Engineer: The target is a bacterial cupin type-2 domain-containing protein: MADGGMNVTKFEFKSHDSPDEVRAPDKTRVEVVRLAGFTLGRLNMEPGWRWSECVKPVVKTDSCQVSHVGYVVSGALTVRLNDGTEKTLKKGASYTIPPGHDAWVEGNERFVCIEVMSAEQYAKPA

The starting binder is a nanobody: EVKLVESGGGLVQPGGSLRLSCAASGFTSSINLMGWYRQTPGKQRDLVADILSSGSPNYGDSVKGRFTISRDNTKNTVYLQMNSLKPEDTAVYYCAAAYKYPTRKLYWGQGTQVTVSS

The two are predicted to dock like this:
């Protein structure tokens, strides 16, 4: 049976230092690389970043409605779900975050992660 | 019309210094990211450094400690101080900029040549 639904038909490689796209919302850099039918982003959030302050004005929802699958390269990010559950994601963690959350960078270190974004299915600007 | 105009490139000996400048005009909204990429023939443009409007810098590994990025938000101008230059720094240096709000587009200048040779 298929191992999680991945179907890659081409060998490709790209560096996030030479990205296909760069997005720079408030206190943020996102370097987007598109490979073999799926998209990866390296997300860099600065100290003081909070979704409800830096992203909410662009997407205009009460909370983040995006599903996230990722890995923490460095720094720490606290995620609060709408039900009040909180977790702090730290270097070396792999994570999934369901829709309905806020998040903020902890401390004075930049938060860096790699996230997998489906090209067809994930967050669009409002 | 959006324009990014680079200046300050040239020929320099190893160990020398150059200062690049890039002035942005024609942008209709706040510029959050300004920065520099460089390219050698046959290769992709690679990040050298960028800086957010907050003053938060970011550097490629090969230039950390040698290059300093800064910006003047009132002039929409970004600067790259390049010290301790090496022959490996030889490239065309491109200014880049991105808006804060809902655009995915990175804007590019025409490039300025930096050549480091003995």
């Amino acid at each position: 049976m298929a191992d999680g639904g991945m179907n890659v038909t081409k060998f490709e490689f790209k560096s996030h230092d030479s990205p296909d796209e760069v997005r720079a919302p408030d206190k943020t850099r996102v370097e987007v690389v598109r490979l073999a039918g799926f998209t990866l982003g390296r997300l860099n959030m600065e100290p003081g970043w909070r979704w409800s302050e830096c992203v909410k004005p662009v997407v205009k929802t009460d909370s983040c409605q995006v599903s996230h699958v990722g890995y923490v390269v460095s720094g720490a990010l606290t995620v609060r779900l709408n039900d009040g559950t909180e977790k702090t994601l730290k270097k070396g963690a792999s994570y999934t975050i369901p829709p309905g959350h806020d998040a903020w960078v902890e401390g004075n270190e930049r938060f860096v992660c790699i996230e997998v974004m489906s090209a067809e299915q994930y967050a669009k600007p409002a | 019309e959006v324009k990014l105009v680079e200046s300050g490139g040239g020929l320099v000996q190893p160990g020398g210094s150059l200062r690049l400048s890039c002035a942005a005009s024609g942008f209709t909204s706040s510029i959050n990211l300004m920065g520099w990429y460089r390219q050698t023939p046959g290769k992709q443009r690679d990040l050298v450094a960028d800086i957010l409007s907050s003053g938060s810098p970011n550097y490629g590994d090969s230039v950390k400690g040698r290059f300093t990025i800064s910006r003047d938000n009132t002039k929409n101008t970004v600067y790259l101080q390049m010290n301790s230059l090496k022959p490996e720094d030889t490239a065309v240096y491109y200014c880049a900029a991105a808006y804060k709000y809902p655009t995915r587009k990175l804007y590019w200048g025409q490039g300025t040549q930096v050549t480091v040779s003995s």

How does it sit?

Analyst: The structures and the changes in binding are all computed, with no measurement to confirm them. Numbering is sequential along each chain, without an antibody scheme.

In CDR1, Asn32 hydrogen-bonds to the backbone of target Ala24 and Pro25. Binder Leu33, Asp50, Leu52 and Asn58 surround target Arg29, with Asp50 forming a salt bridge. In CDR3, Lys100 and Arg104 pair with target Asp26 and Glu21, respectively, while the framework meets target Asp17 and Ser18.

Engineer: The first step is p.Leu33Val + p.Asn58Glu + p.Tyr99Ile. Leu33 rests against target Ala24 and Arg29, Asn58 touches target Arg29 and hydrogen-bonds to Arg110, and Tyr99 grazes target Ala24. Is binding tightened or loosened?

Analyst: Greatly loosened, by the look of the prediction. No reliable pose emerges. The shorter valine may leave a gap beside target Arg29, but the three effects cannot be separated.

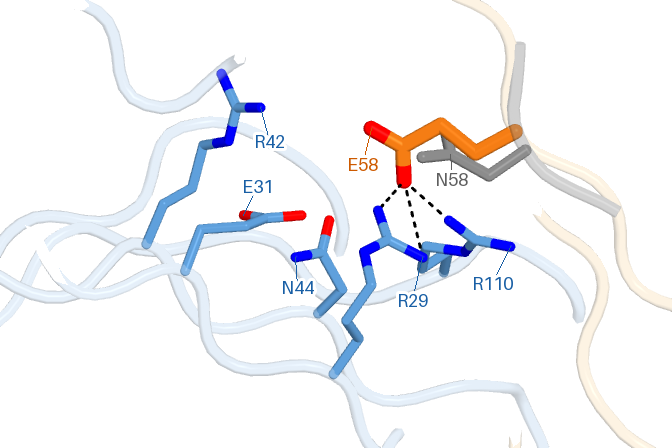
Binder p.Asn58Glu, old side chain gray and new orange, with target Arg29, Glu31 and Arg110 in blue. Throughout, dashed lines are the polar contacts of just the one model drawn; the discussion ignores those that don't recur across predictions.

Engineer: Asn32 holds the target backbone, Ser56 hydrogen-bonds to target Arg29, Glu46 and Arg110, and Tyr99 just reaches target Ala24. Would p.Asn32Leu + p.Ser56Ala + p.Tyr99Trp tighten or loosen the grip?

Analyst: Loosen it sharply, the prediction says, leaving no dependable placement. Leucine and alanine side chains cannot hydrogen-bond, which may explain the loss, though the bulky tryptophan could contribute.

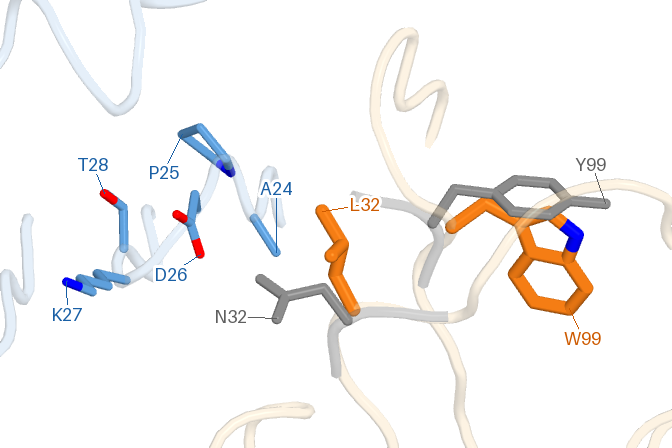
Binder p.Asn32Leu + p.Tyr99Trp, with target Ala24 through Thr28.

Engineer: Asp50 pairs with target Arg29, Ile51 brushes it, and Leu52 lies against target Lys27, Arg29 and Glu46. What is the net effect of p.Asp50Pro + p.Ile51Leu + p.Leu52Trp?

Analyst: A large predicted loss in binding, so the starting design stays. The new contacts are uncertain. Proline gives up the charge and may distort the strand, while tryptophan may crowd the site.

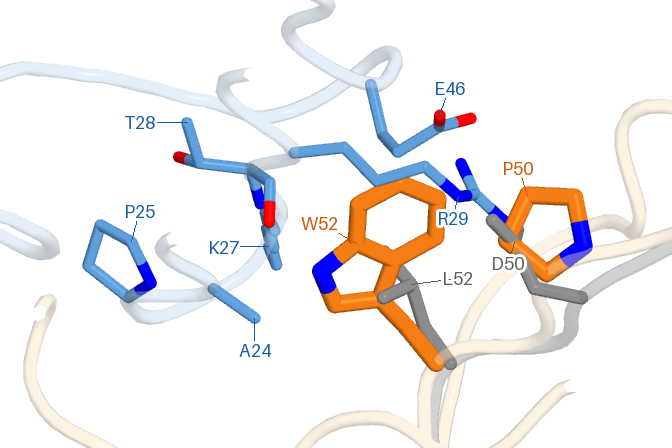
Binder p.Asp50Pro + p.Leu52Trp laid onto the earlier pose, with target Lys27, Arg29 and Glu46.

Engineer: I'm thinking about p.Pro102Asp + p.Arg104Gly + p.Lys105Thr. Pro102 skims target Val58 and Pro125, and Lys105 has no lasting contact. Arg104 pairs with target Glu21 but sits near target Arg23 and Arg34. Worth it?

Analyst: Probably, yes. A gain in binding is predicted, making this the best design so far. Asp102 grazes target Val58 and Ala123, Gly104 skims target Val22 through Ala24, and Thr105 has no steady partner. Binder Leu47 stops leaning on target Asp17. Relief from repulsion between arginines may outweigh the lost salt bridge, though no replacement is isolated.

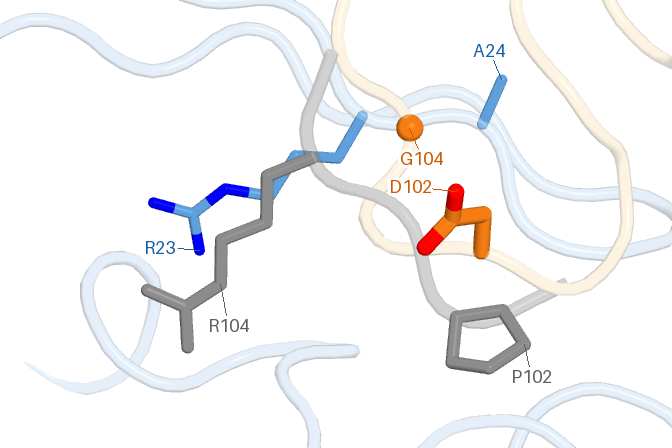
Binder p.Pro102Asp + p.Arg104Gly, the old binder laid onto the new pose, with target Arg23 and Ala24.

Engineer: Leu52 now rests against target Lys27, Thr28 and Glu46. True or false: relative to the best design so far, p.Leu52Glu would favor binding.

Analyst: False; it is predicted to disfavor binding strongly. No trustworthy pose remains. Glutamate probably brings a negative charge too near target Glu46 while giving up leucine's nonpolar surface.

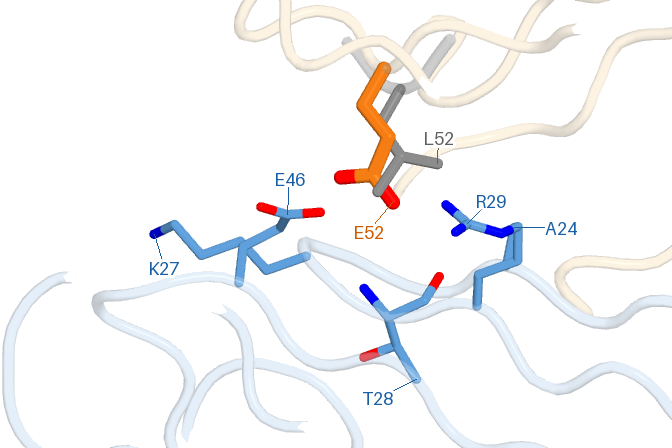
Binder p.Leu52Glu, with target Lys27, Thr28, Arg29 and Glu46.

Engineer: Leu52 keeps those contacts, then. Asn32 still bonds to the backbone of target Ala24 and Pro25, and Lys100 pairs with target Asp26. With p.Asn32Asp + p.Leu52Phe + p.Lys100Arg, is binding tightened or loosened?

Analyst: Loosened, going by the prediction. Asp32 bonds to the backbone of target Lys27 instead and sits near the negative target Asp26. Phe52 keeps leucine's partners. Arg100 retains the salt bridge and adds a backbone hydrogen bond to target Asp26, but approaches the positive target Lys27. The two like-charge pairings may cost more than is gained elsewhere, including new framework contacts with target Asp20 and Val22.

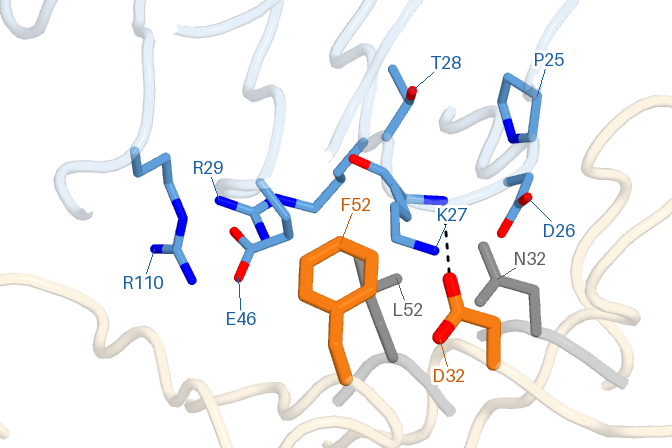
Binder p.Asn32Asp + p.Leu52Phe, with target Asp26, Lys27, Thr28 and Glu46.

Engineer: Ser56 hydrogen-bonds to target Glu46 and Arg110, Asp102 grazes target Val58 and Ala123, and Thr105 has no steady partner. Would p.Ser56Ala + p.Asp102Tyr + p.Thr105Asn tighten or loosen the grip?

Analyst: Neither, likely. Predicted binding is about the same, so these are not carried forward. Ala56 loses both side-chain bonds but still touches target Glu46, and its backbone bonds to target Arg29. Tyr102 brushes target Arg23, Asn105 meets target Glu21, and binder Leu47 settles back against target Asp17. Either the serine hydroxyl matters little or the new contacts compensate.

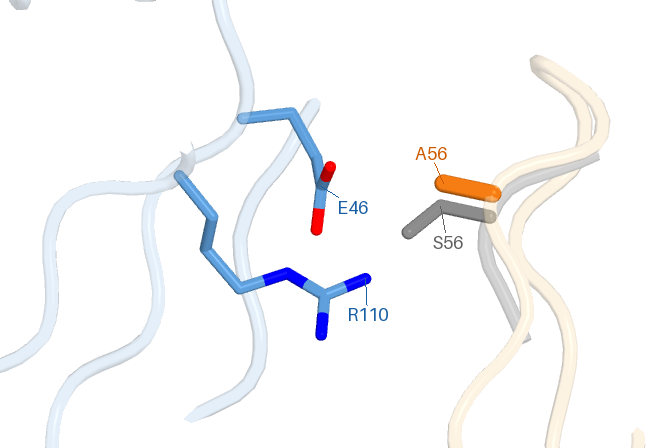
Binder p.Ser56Ala, with target Glu46 and Arg110.

Engineer: What is the net effect of p.Asn32Met alone, replacing the amide that bonds to target Ala24 and Pro25?

Analyst: A large net loss in predicted binding, with no convincing pose. Leucine, aspartate and methionine here all appear in weaker predicted binders, and all lack asparagine's side-chain hydrogen-bond donor. The target loop's backbone probably needs that donor.

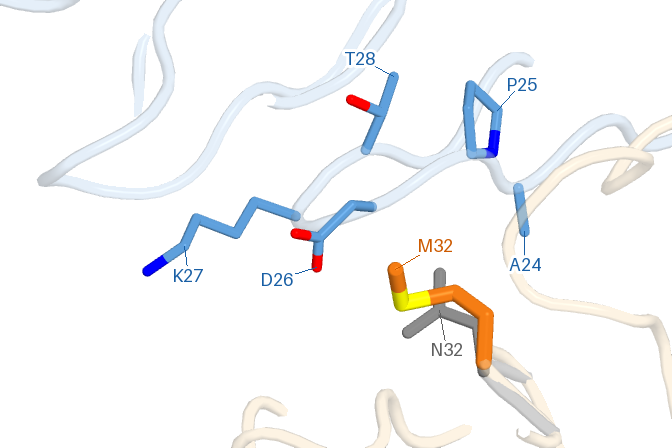
Binder p.Asn32Met laid onto the earlier pose, with target Ala24 through Thr28.

Engineer: Consider p.Lys100Tyr, where lysine lies against target Asp26 and forms a salt bridge with it. Worth it?

Analyst: Probably not; binding is predicted to fall. Tyrosine still touches target Asp26 but cannot form the salt bridge, suggesting that charge matters here beyond simple contact. Lysine stays.

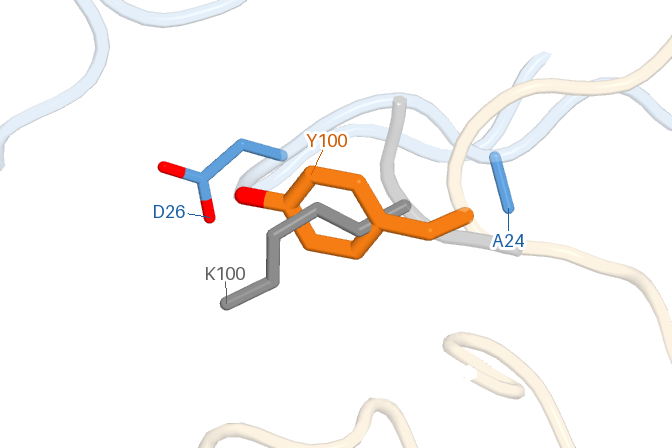
Binder p.Lys100Tyr, with target Ala24 and Asp26.

Engineer: Binder Ser29 has no lasting contact, Asn58 leans on target Arg29, and Tyr99 grazes target Ala24. True or false: p.Ser29Phe + p.Asn58Ser + p.Tyr99Phe would favor binding over the best design so far.

Analyst: True, as predicted, and all three carry forward. Ser58 hydrogen-bonds to target Arg29, while neither phenylalanine steadily touches the target. Binder Gly104 gains a backbone-to-backbone hydrogen bond with target Ala24. Binder Asp46 loses its bond to target Ser18, and binder Leu52 and Ser56 ease away from target Lys27 and Glu46, respectively. The two new bonds may outweigh those losses, but the credit belongs to the group.

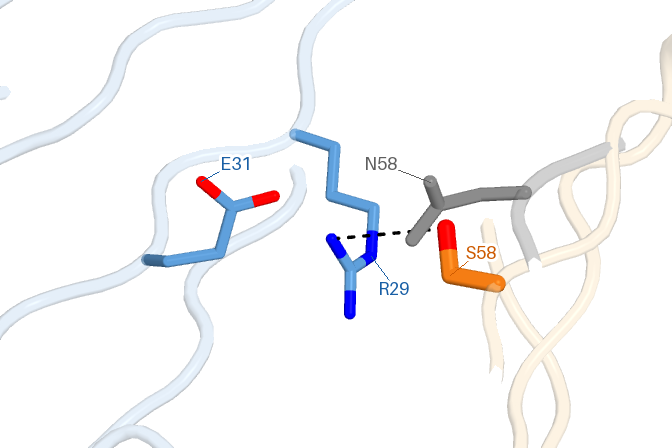
Binder p.Asn58Ser, with target Arg29 and Glu31.

Engineer: With p.Gly104Tyr, at the glycine now bonded to target Ala24, is binding tightened or loosened?

Analyst: Loosened, as modelled. Tyr104 hydrogen-bonds to target Arg23 and the backbone of target Glu120 and Tyr122, and lies against target Arg23 and Ala123 through Pro125. Yet the bond to target Ala24 disappears. The added contacts do not explain a loss. Since the arginine version also trails, glycine may permit a close backbone approach that large side chains hinder.

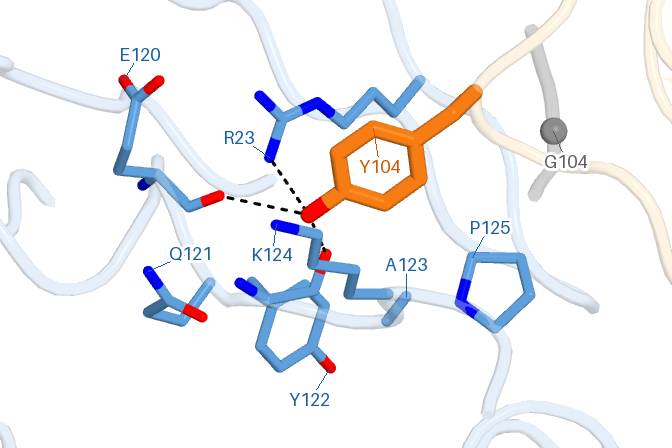
Binder p.Gly104Tyr, the old binder laid onto the new pose, with target Arg23 and Glu120 through Pro125.

Engineer: Ser56 now just reaches target Arg110, Thr103 rests on target Pro125, and Leu106 brushes target Val22. Would p.Ser56Pro + p.Thr103Asp + p.Leu106Tyr tighten or loosen the grip?

Analyst: Loosen it considerably, by prediction, with no reliable pose to inspect. Proline may bend CDR2, and a charged aspartate may suit the ring of target Pro125 poorly, but the cause is unresolved.

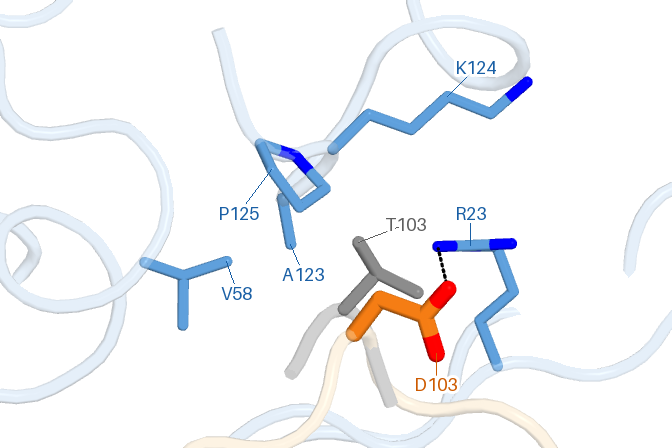
Binder p.Thr103Asp, with target Arg23, Val58 and Pro125.

Engineer: Asp50 still pairs with target Arg29, Ser54 grazes target Glu46, and Thr105 skims target Glu21. What is the net effect of p.Asp50Arg + p.Ser54Thr + p.Thr105Ser?

Analyst: A steep loss in computed binding, and the placement becomes uncertain. Charge reversal beside target Arg29 is the likeliest cause, since the other replacements are conservative. That fits the earlier proline variant, although neither step isolates binder position 50.

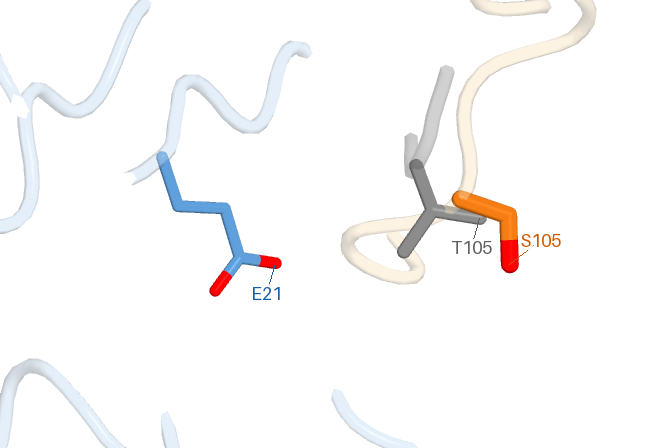
Binder p.Thr105Ser laid onto the earlier pose, with target Glu21.

Engineer: How about p.Ser58Glu + p.Tyr59His + p.Thr103Val? Ser58 bonds to target Arg29, Tyr59 brushes target Asp17, and Thr103 rests on target Pro125. Worth it?

Analyst: Probably not; weaker binding is expected. Glu58 lies against target Arg29 and forms a salt bridge with target Arg110, but serine's hydrogen bond is gone. His59 has no steady contact, and Val103 shifts to target Ala123. Both variants with Glu58 fare worse, so a small polar residue may fit better, though other replacements accompany it each time.

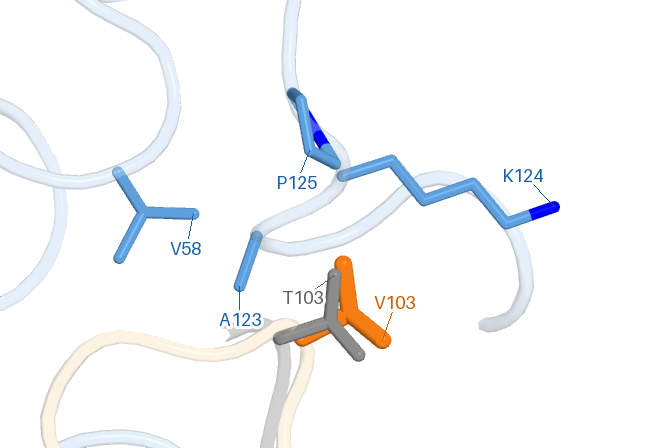
Binder p.Thr103Val, with target Val58, Ala123 and Pro125.

Engineer: Binder Ser30 makes no lasting contact. True or false: relative to the best design so far, p.Ser30Gly would favor binding.

Analyst: True, according to the prediction, and it is kept. Gly30 has no steady partner either, but nearby binder Asn32 now nestles against target Pro25 and Asp26. Glycine's backbone freedom may let CDR1 settle closer.

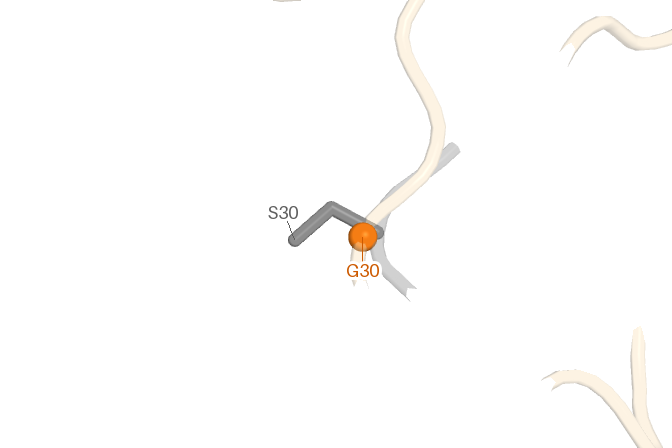
Binder p.Ser30Gly, with no target residue close enough to be drawn.

Engineer: Which design is best overall?

Analyst: The one carrying p.Ser29Phe + p.Ser30Gly + p.Asn58Ser + p.Tyr99Phe + p.Pro102Asp + p.Arg104Gly + p.Lys105Thr: EVKLVESGGGLVQPGGSLRLSCAASGFTFGINLMGWYRQTPGKQRDLVADILSSGSPSYGDSVKGRFTISRDNTKNTVYLQMNSLKPEDTAVYYCAAAFKYDTGTLYWGQGTQVTVSS

It is predicted to bind far better than the start, with a confidently modelled interface.

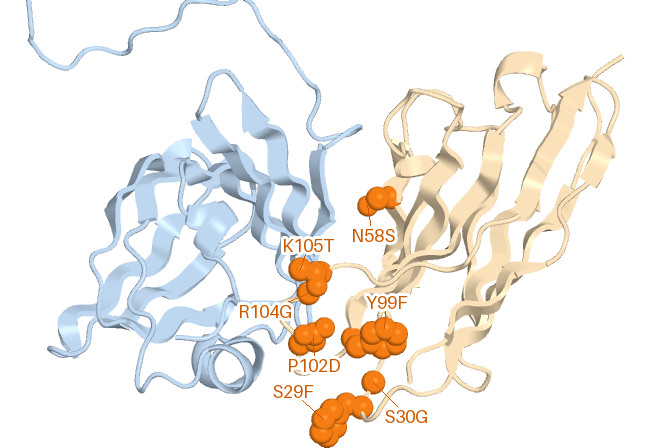
The whole final complex, target pale blue and binder pale orange, with side chains that differ from the start as orange spheres.

Engineer: What does this target want from a binder?

Analyst: The predictions favor surrounding target Arg29 with the binder's acidic Asp50, nonpolar Leu33 and Leu52, and small polar Ser58. Binder Ser54 and Ser56 add hydrogen bonds to target Glu46 and Arg110, respectively, though Ser56 appears more negotiable.

Along the target loop from Ala24 to Asp26, they favor an amide at binder position 32, lysine at 100, and glycine at 104 for a backbone hydrogen bond. Glycine at binder position 30 seems to help indirectly, while binder Tyr101 and Thr103 cover target Pro57 and Pro125.

They argue against replacing Asn32, removing Lys100's charge, adding bulk at binder position 104, or placing like charges beside target Asp26, Arg29 or Glu46. Extra contacts alone do not ensure better predicted binding.